Interviewer: The target is the 2Fe-2S ferredoxin from Mucilaginibacter pineti: MINITIQNIEEETAVLDVQQFEGHSLMEALKSSGYDLLAACGGMALCASCRIEIEKGIGALAEPFGQELDTLDVLPDAAISSRLSCQLKVNQEMDGMHIRIPKS

The starting minibinder is: DEARVRRFKRRLQYRLARLATEDTPVEVRLEEEEDGLTATGTARLVVIDGVPYARIEITIVYTDDDGERRTFRDETLVEITVVN

In silico complex, binder last:
Amino acid sequence: MINITIQNIEEETAVLDVQQFEGHSLMEALKSSGYDLLAACGGMALCASCRIEIEKGIGALAEPFGQELDTLDVLPDAAISSRLSCQLKVNQEMDGMHIRIPKS
Amino acid sequence: DEARVRRFKRRLQYRLARLATEDTPVEVRLEEEEDGLTATGTARLVVIDGVPYARIEITIVYTDDDGERRTFRDETLVEITVVN
Repeated sequence: MINITIQNIEEETAVLDVQQFEGHSLMEALKSSGYDLLAACGGMALCASCRIEIEKGIGALAEPFGQELDTLDVLPDAAISSRLSCQLKVNQEMDGMHIRIPKS
Repeated sequence: DEARVRRFKRRLQYRLARLATEDTPVEVRLEEEEDGLTATGTARLVVIDGVPYARIEITIVYTDDDGERRTFRDETLVEITVVN
């Protein structure tokens, strides 16, 4: 069981069990569950359309590197909490994490 | 030069936050060197109104494009999940 608390753009929260997506991207889990994430670059981390904010549990995530880091560094409003959901692989350490889907 | 420091800082911030989560320590410290940048960083567990945070402090020392030795300091607070 990998329960993630998600705040959508309407500020509504829900808990989603994403265990079936283990080893797949968090973006895939969110899109499959009906969340509106635009992945214009197909999950290649070339754009910020799949950006989310980690509200709680950021230390459970591996550091951003490579293309994800490059993309995040050019975003003027990116914070330490900002991640590209296409670059986050669902795993057990994400259980209890809180994320926010930012307004586009 | 500025982008290089920002990239190094972001990577270190994540590593410090993860270390603070994994060990539940009073203080976690690391030192790292990359491409002429030398950093020291600490993360301390701080509980505010029952909510655990990592207080992350980073100092990066480098030589800028003009040959001047510079020190960049940053402090941030991030909410964590404490695990065993």

Designer: Every structure and outcome here is a computational prediction, not a measurement.

Interviewer: Do Tyr14Met and Ala17Val, in the binder's first helix, improve or spoil binding?

Designer: The start has no reliable placement, so the old contacts are unknown. The pair tends to spoil predicted binding. This mutant also fails to settle, leaving the cause unclear.

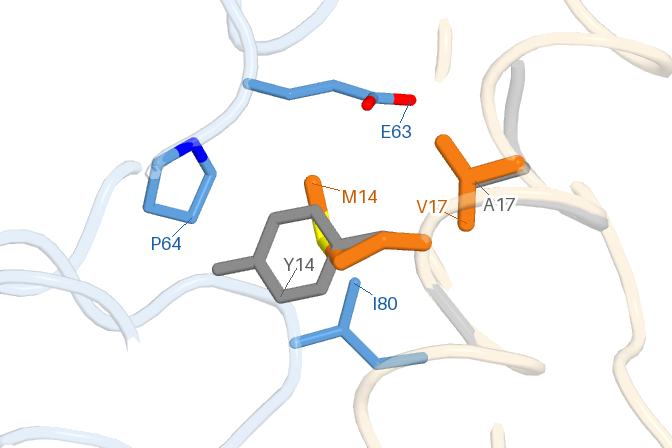
Tyr14Met and Ala17Val, old side chains gray and new orange, with target Glu63, Pro64 and Ile80 in blue. Throughout, dashed lines are the polar contacts of just the one model drawn; the description keeps to bonds found in a majority of the models.

Interviewer: Does Val83Ile, in the tail of that unplaced design, make a better binder?

Designer: Yes, it is predicted to, and it is kept. Ile83 rests against target Ile58 and forms backbone hydrogen bonds with Ile58 and Gly59. Its extra carbon may help seat the tail.

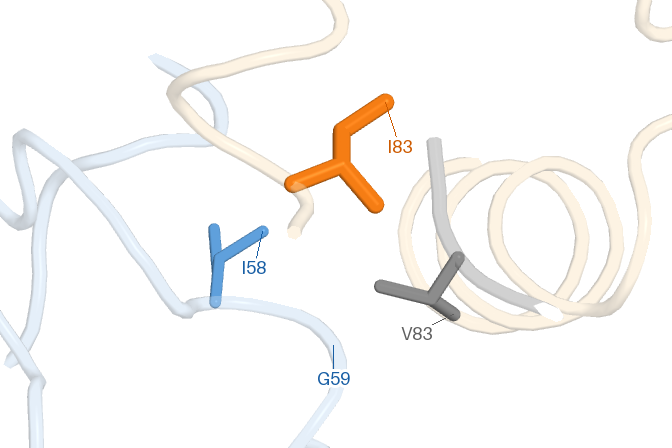
Val83Ile with target Ile58 and Gly59.

Interviewer: Binder Thr81 and Asn84 both graze target Lys56 and Gly57. Do Thr81Glu and Asn84Gln undermine the best design so far?

Designer: Yes, in the prediction they do. The binder loses its defined position, and either change could be responsible.

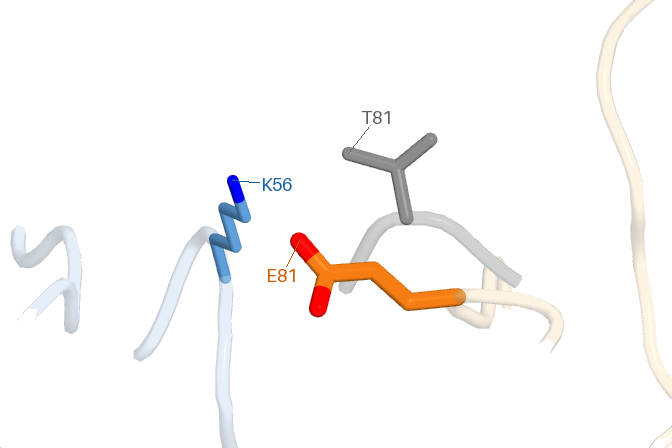
Thr81Glu with target Lys56.

Interviewer: Does Asn84Gln alone gain or lose affinity?

Designer: Neither; predicted affinity is conserved. Glutamine brushes the same two residues, which points to Thr81Glu as the likelier problem before. Asn84 stays.

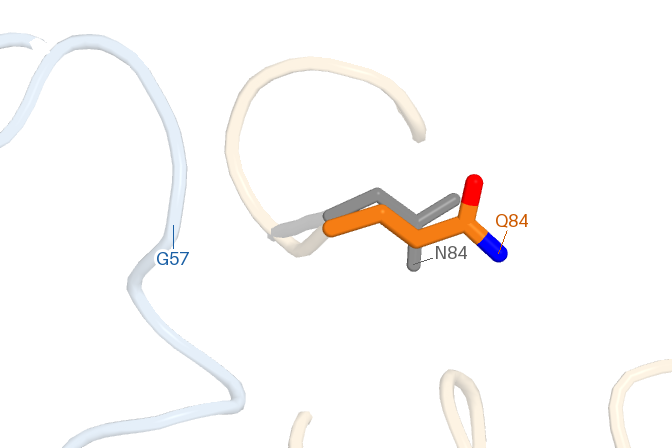
Asn84Gln with target Gly57.

Interviewer: Binder Tyr14 lies against target Ile58, Glu63, Pro64 and Ile80, and hydrogen-bonds to Arg83. How does Tyr14Glu affect the favourability of binding?

Designer: Computed favourability drops sharply, and no clear binding mode remains. A charged carboxylate probably cannot replace a ring on this largely nonpolar patch, especially beside the target's acidic Glu63.

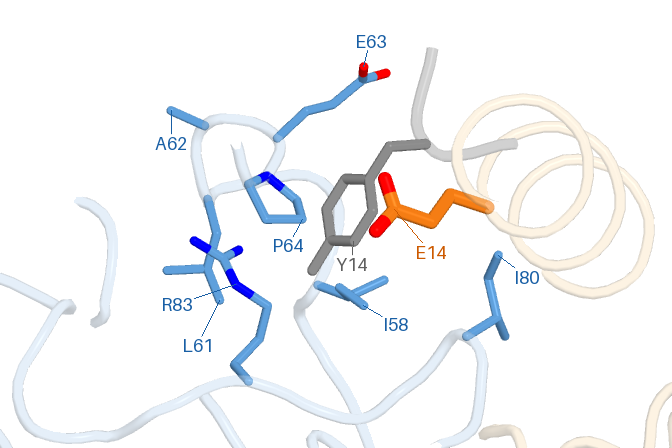
Tyr14Glu with target Ile58, Glu63, Pro64, Ile80 and Arg83.

Interviewer: Arg11, in the binder's helix, contacts target Leu69, while Thr81 skims target Lys56. Do Arg11Glu and Thr81Lys compromise recognition?

Designer: Yes, modelled recognition suffers, and the placement becomes uncertain. Glutamate may be repelled by this acidic region, but neither change is isolated.

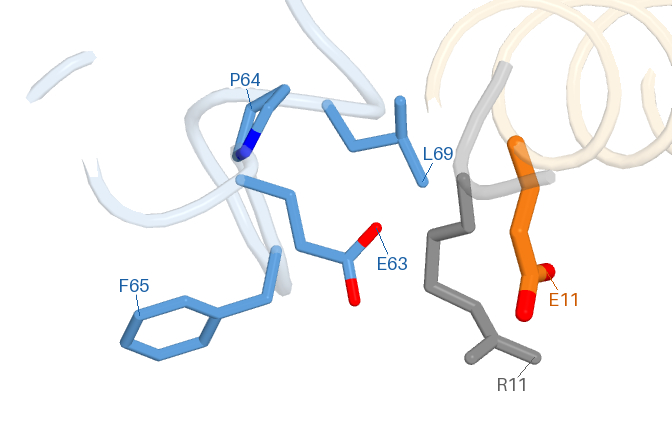
Arg11Glu with target Glu63, Pro64, Phe65 and Leu69.

Interviewer: Binder helix residue Phe8 has no stable contact, while Ile83 holds target Ile58 and Gly59. Do Phe8Met and Ile83Val improve or spoil binding?

Designer: They tend to spoil predicted binding, leaving no dependable placement. Undoing the earlier isoleucine gain could explain that without any effect from methionine.

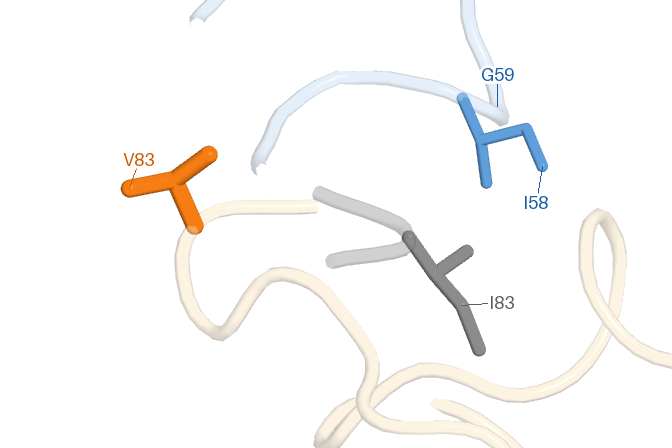
Ile83Val with target Ile58 and Gly59.

Interviewer: Arg18, further along the helix, leans on target Gly59. Is the Arg18Leu mutant a better binder?

Designer: No, they are predicted to be on par, so arginine stays. Leucine preserves that contact, suggesting it needs no charge. Binder Arg10 gains a salt bridge to target Asp73, while Tyr14 loses packing against target Arg83.

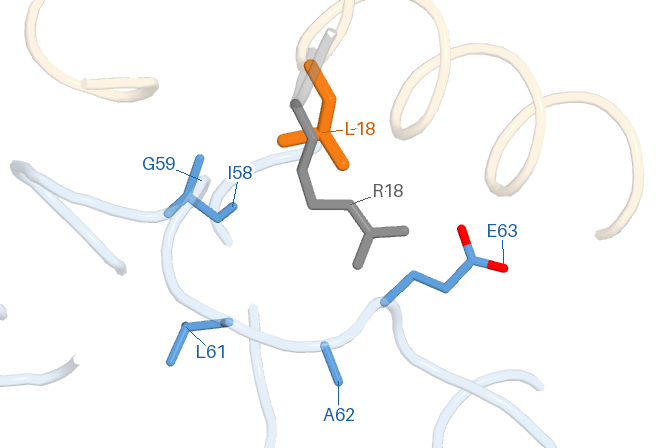
Arg18Leu with target Ile58, Gly59 and Leu61.

Interviewer: Does Asn84His, at the tail tip that brushes target Lys56 and Gly57, undermine the design?

Designer: Yes, it undermines predicted binding, and the binder no longer docks convincingly. Such faint original contacts don't explain why.

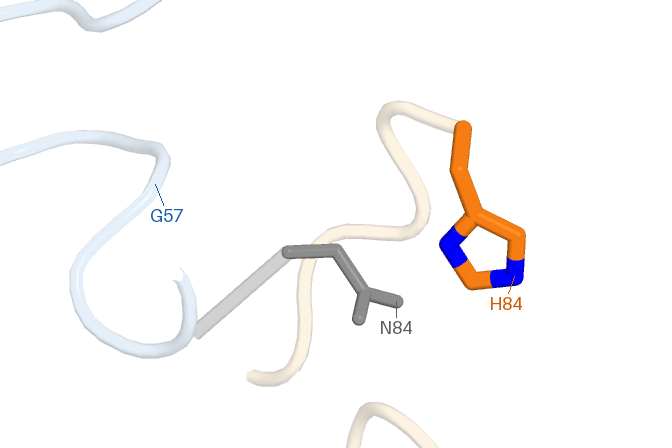
Asn84His with target Gly57.

Interviewer: Gln13, in the binder's helix, only just reaches target Ile80. Does Gln13Phe gain or lose affinity?

Designer: It gains predicted affinity and is carried forward. The ring meets target Ile58 and Ile80, plausibly burying more hydrophobic surface. The binder also shifts, with Arg7 and Arg10 forming salt bridges to target Asp73 and Arg11 leaving target Leu69.

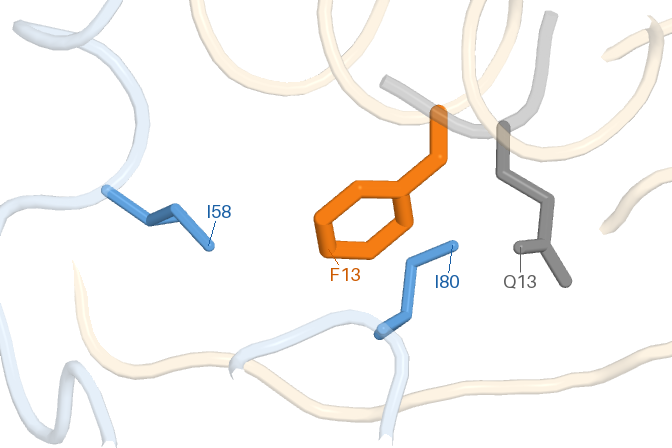
Gln13Phe with target Ile58 and Ile80.

Interviewer: One turn away, binder Lys9 also grazes target Ile80. What does Lys9Trp do to the favourability of binding?

Designer: It goes up in the prediction, so tryptophan is kept. Trp9 now lies against that isoleucine, and its broad ring probably covers the nonpolar side chain better than flexible, charged lysine.

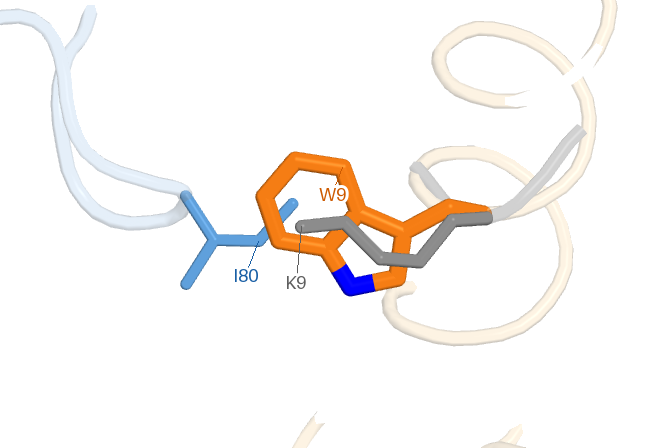
Lys9Trp with target Ile80.

Interviewer: Binder Arg18 now hydrogen-bonds to the backbone of target Gly59 and Ala60 and pairs with Glu93. Does Arg18Tyr compromise recognition?

Designer: Yes, modelled recognition is badly compromised. The binder docks differently, with Tyr18 on the patch around target Ile58 and Pro64 that Tyr14 had occupied. Losing arginine's polar contacts while adding a competing ring may explain it; leucine was tolerated before those contacts formed.

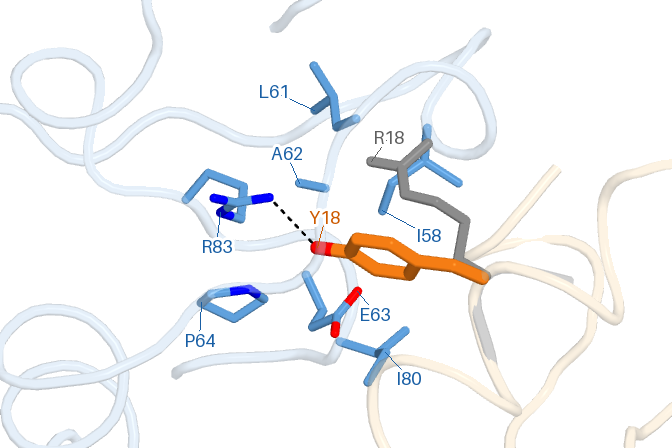
Arg18Tyr with target Ile58, Pro64, Ile80 and Arg83.

Interviewer: Binder Tyr14 covers target Ile58 and Leu61 through Pro64, and bonds to Arg83. Does Tyr14Trp improve or spoil binding?

Designer: It tends to spoil predicted binding. Tryptophan reaches target Ile54 and Ser81 and bonds to the Ile80 backbone, but binder Glu79 loses its backbone hydrogen bond to target Gly57. The larger ring may fit locally at the expense of that contact.

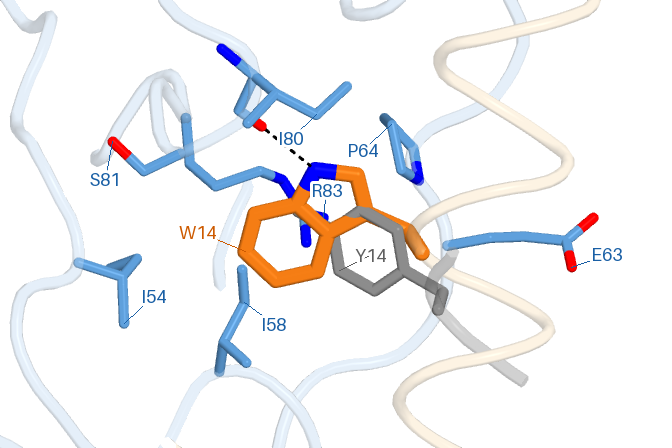
Tyr14Trp with target Ile54, Ile58, Ile80 and Ser81.

Interviewer: Thr21, late in the binder's helix, lightly touches target Gly59. Is the Thr21Ser mutant a better binder?

Designer: Yes, by prediction, and it becomes the best design so far. Serine's own contact stays faint. Binder Tyr14 gains a bond to the target's Ile80 backbone and Thr81 settles against target Lys56 and Gly57, while Arg18 loses its bonds to the target backbone. The benefit seems indirect.

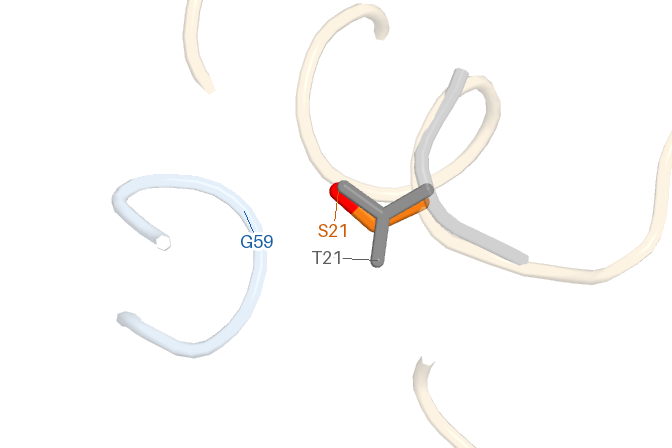
Thr21Ser with target Gly59.

Interviewer: Glu32, in the binder's first strand, has no lasting target contact. Does Glu32Asp undermine the design?

Designer: Yes, it undermines computed binding. Aspartate makes no lasting contact either. Binder Arg18 regains target Gly59, but binder Tyr14, Val78 and Thr81 each lose a contact. How this distant change acts is unclear.

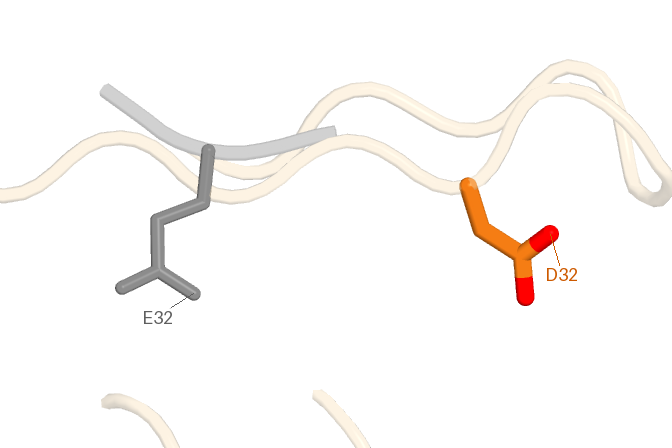
Glu32Asp, with no target residue near enough to draw.

Interviewer: Arg10, in the binder's helix, touches target Leu69 and Ile80 and pairs with Asp73. Does Arg10Leu gain or lose affinity?

Designer: Neither; expected affinity holds, and arginine stays. Leucine moves onto target Pro64, and that nonpolar contact may offset losing the salt bridge and binder Tyr14's bond to target Ile80.

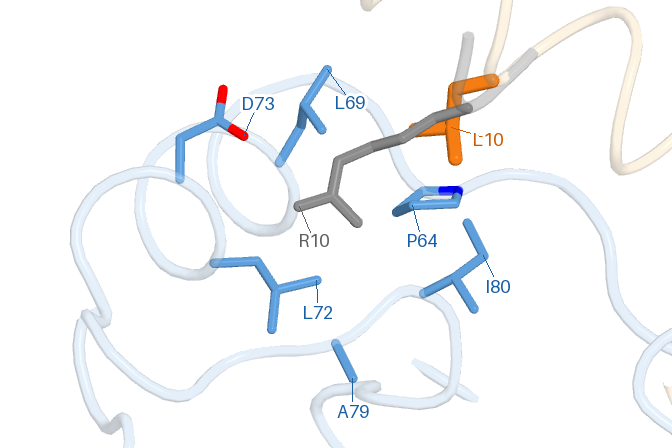
Arg10Leu with target Pro64, Leu69, Asp73 and Ile80.

Interviewer: Neither Glu22, in the binder's helix, nor Glu31, in its first strand, steadily contacts the target. How do Glu22Arg and Glu31His affect favourability?

Designer: Predicted favourability rises, and both are kept. Arg22 forms a salt bridge with target Glu93, Arg18 regains its bond to target Ala60, and His31 stays unengaged. Reversing the charge near an acidic residue is a plausible reason, though the changes are not separated.

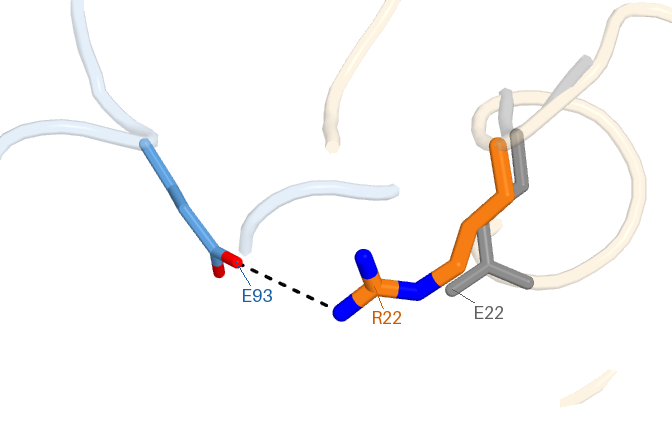
Glu22Arg with target Glu93.

Interviewer: Glu79, in the binder's fourth strand, has a salt bridge to target Lys56 and a backbone bond to Gly57. Does Glu79Asp compromise recognition?

Designer: Yes, severely, according to the prediction. The salt bridge survives but the backbone bond goes, and binder Tyr14 loses hold of target Ile80. The shorter side chain may pull the strand out of position to reach the lysine.

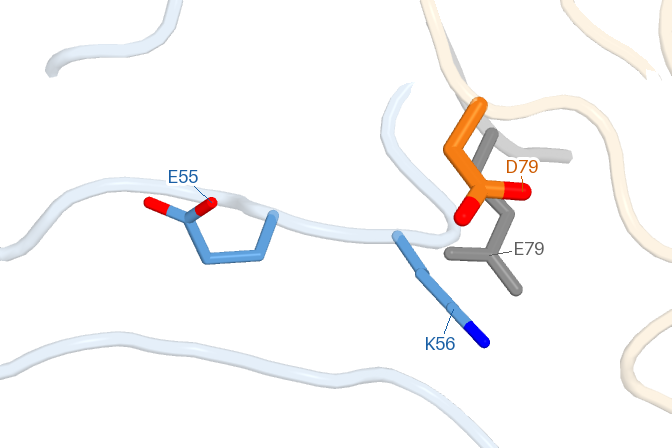
Glu79Asp with target Glu55 and Lys56.

Interviewer: Binder Asn84 now just skims target Glu93. Does Asn84Leu improve or spoil binding?

Designer: It greatly spoils predicted binding. Leucine hardly reaches target Gly57, yet the helix contacts rearrange: Arg11 gains a salt bridge to target Glu63, Arg10 loses its bridge to target Asp73, and Phe13 leaves target Ile58. The local contacts don't account for so large an effect.

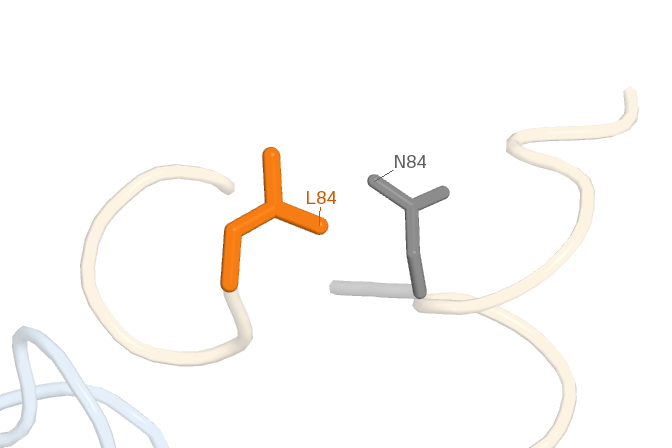
Asn84Leu, with no target residue near enough to draw.

Interviewer: Which design comes out best overall?

Designer: The one carrying Lys9Trp, Gln13Phe, Thr21Ser, Glu22Arg, Glu31His and Val83Ile. It has a confidently modelled interface and is predicted to bind far better than the start: DEARVRRFWRRLFYRLARLASRDTPVEVRLHEEEDGLTATGTARLVVIDGVPYARIEITIVYTDDDGERRTFRDETLVEITVIN

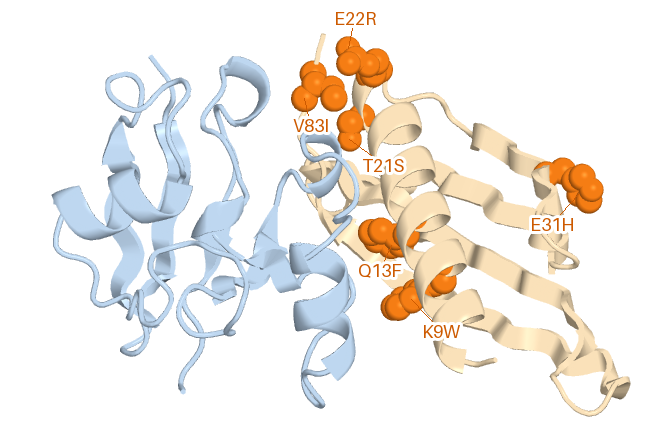
The final complex, target pale blue and binder pale orange, with side chains that differ from the start as orange spheres.

Interviewer: What does this target want from a binder?

Designer: The predictions favour an aromatic helix face, with Trp9, Phe13 and Tyr14 together covering target Ile58, Pro64 and Ile80. Positive charges flank it: binder Arg6, Arg7 and Arg10 pair with target Asp73, and binder Arg18 and Arg22 with target Glu93. Small serine suits position 21. Alongside, binder Val78, Glu79, Thr81 and Ile83 follow the target from Lys56 to Ala60, with glutamate apparently long enough to allow both a salt bridge and a backbone bond.

They disfavour glutamate or tryptophan at binder position 14, tyrosine at 18, aspartate at 32 or 79, valine at 83, histidine or leucine at 84, and probably glutamate at 81.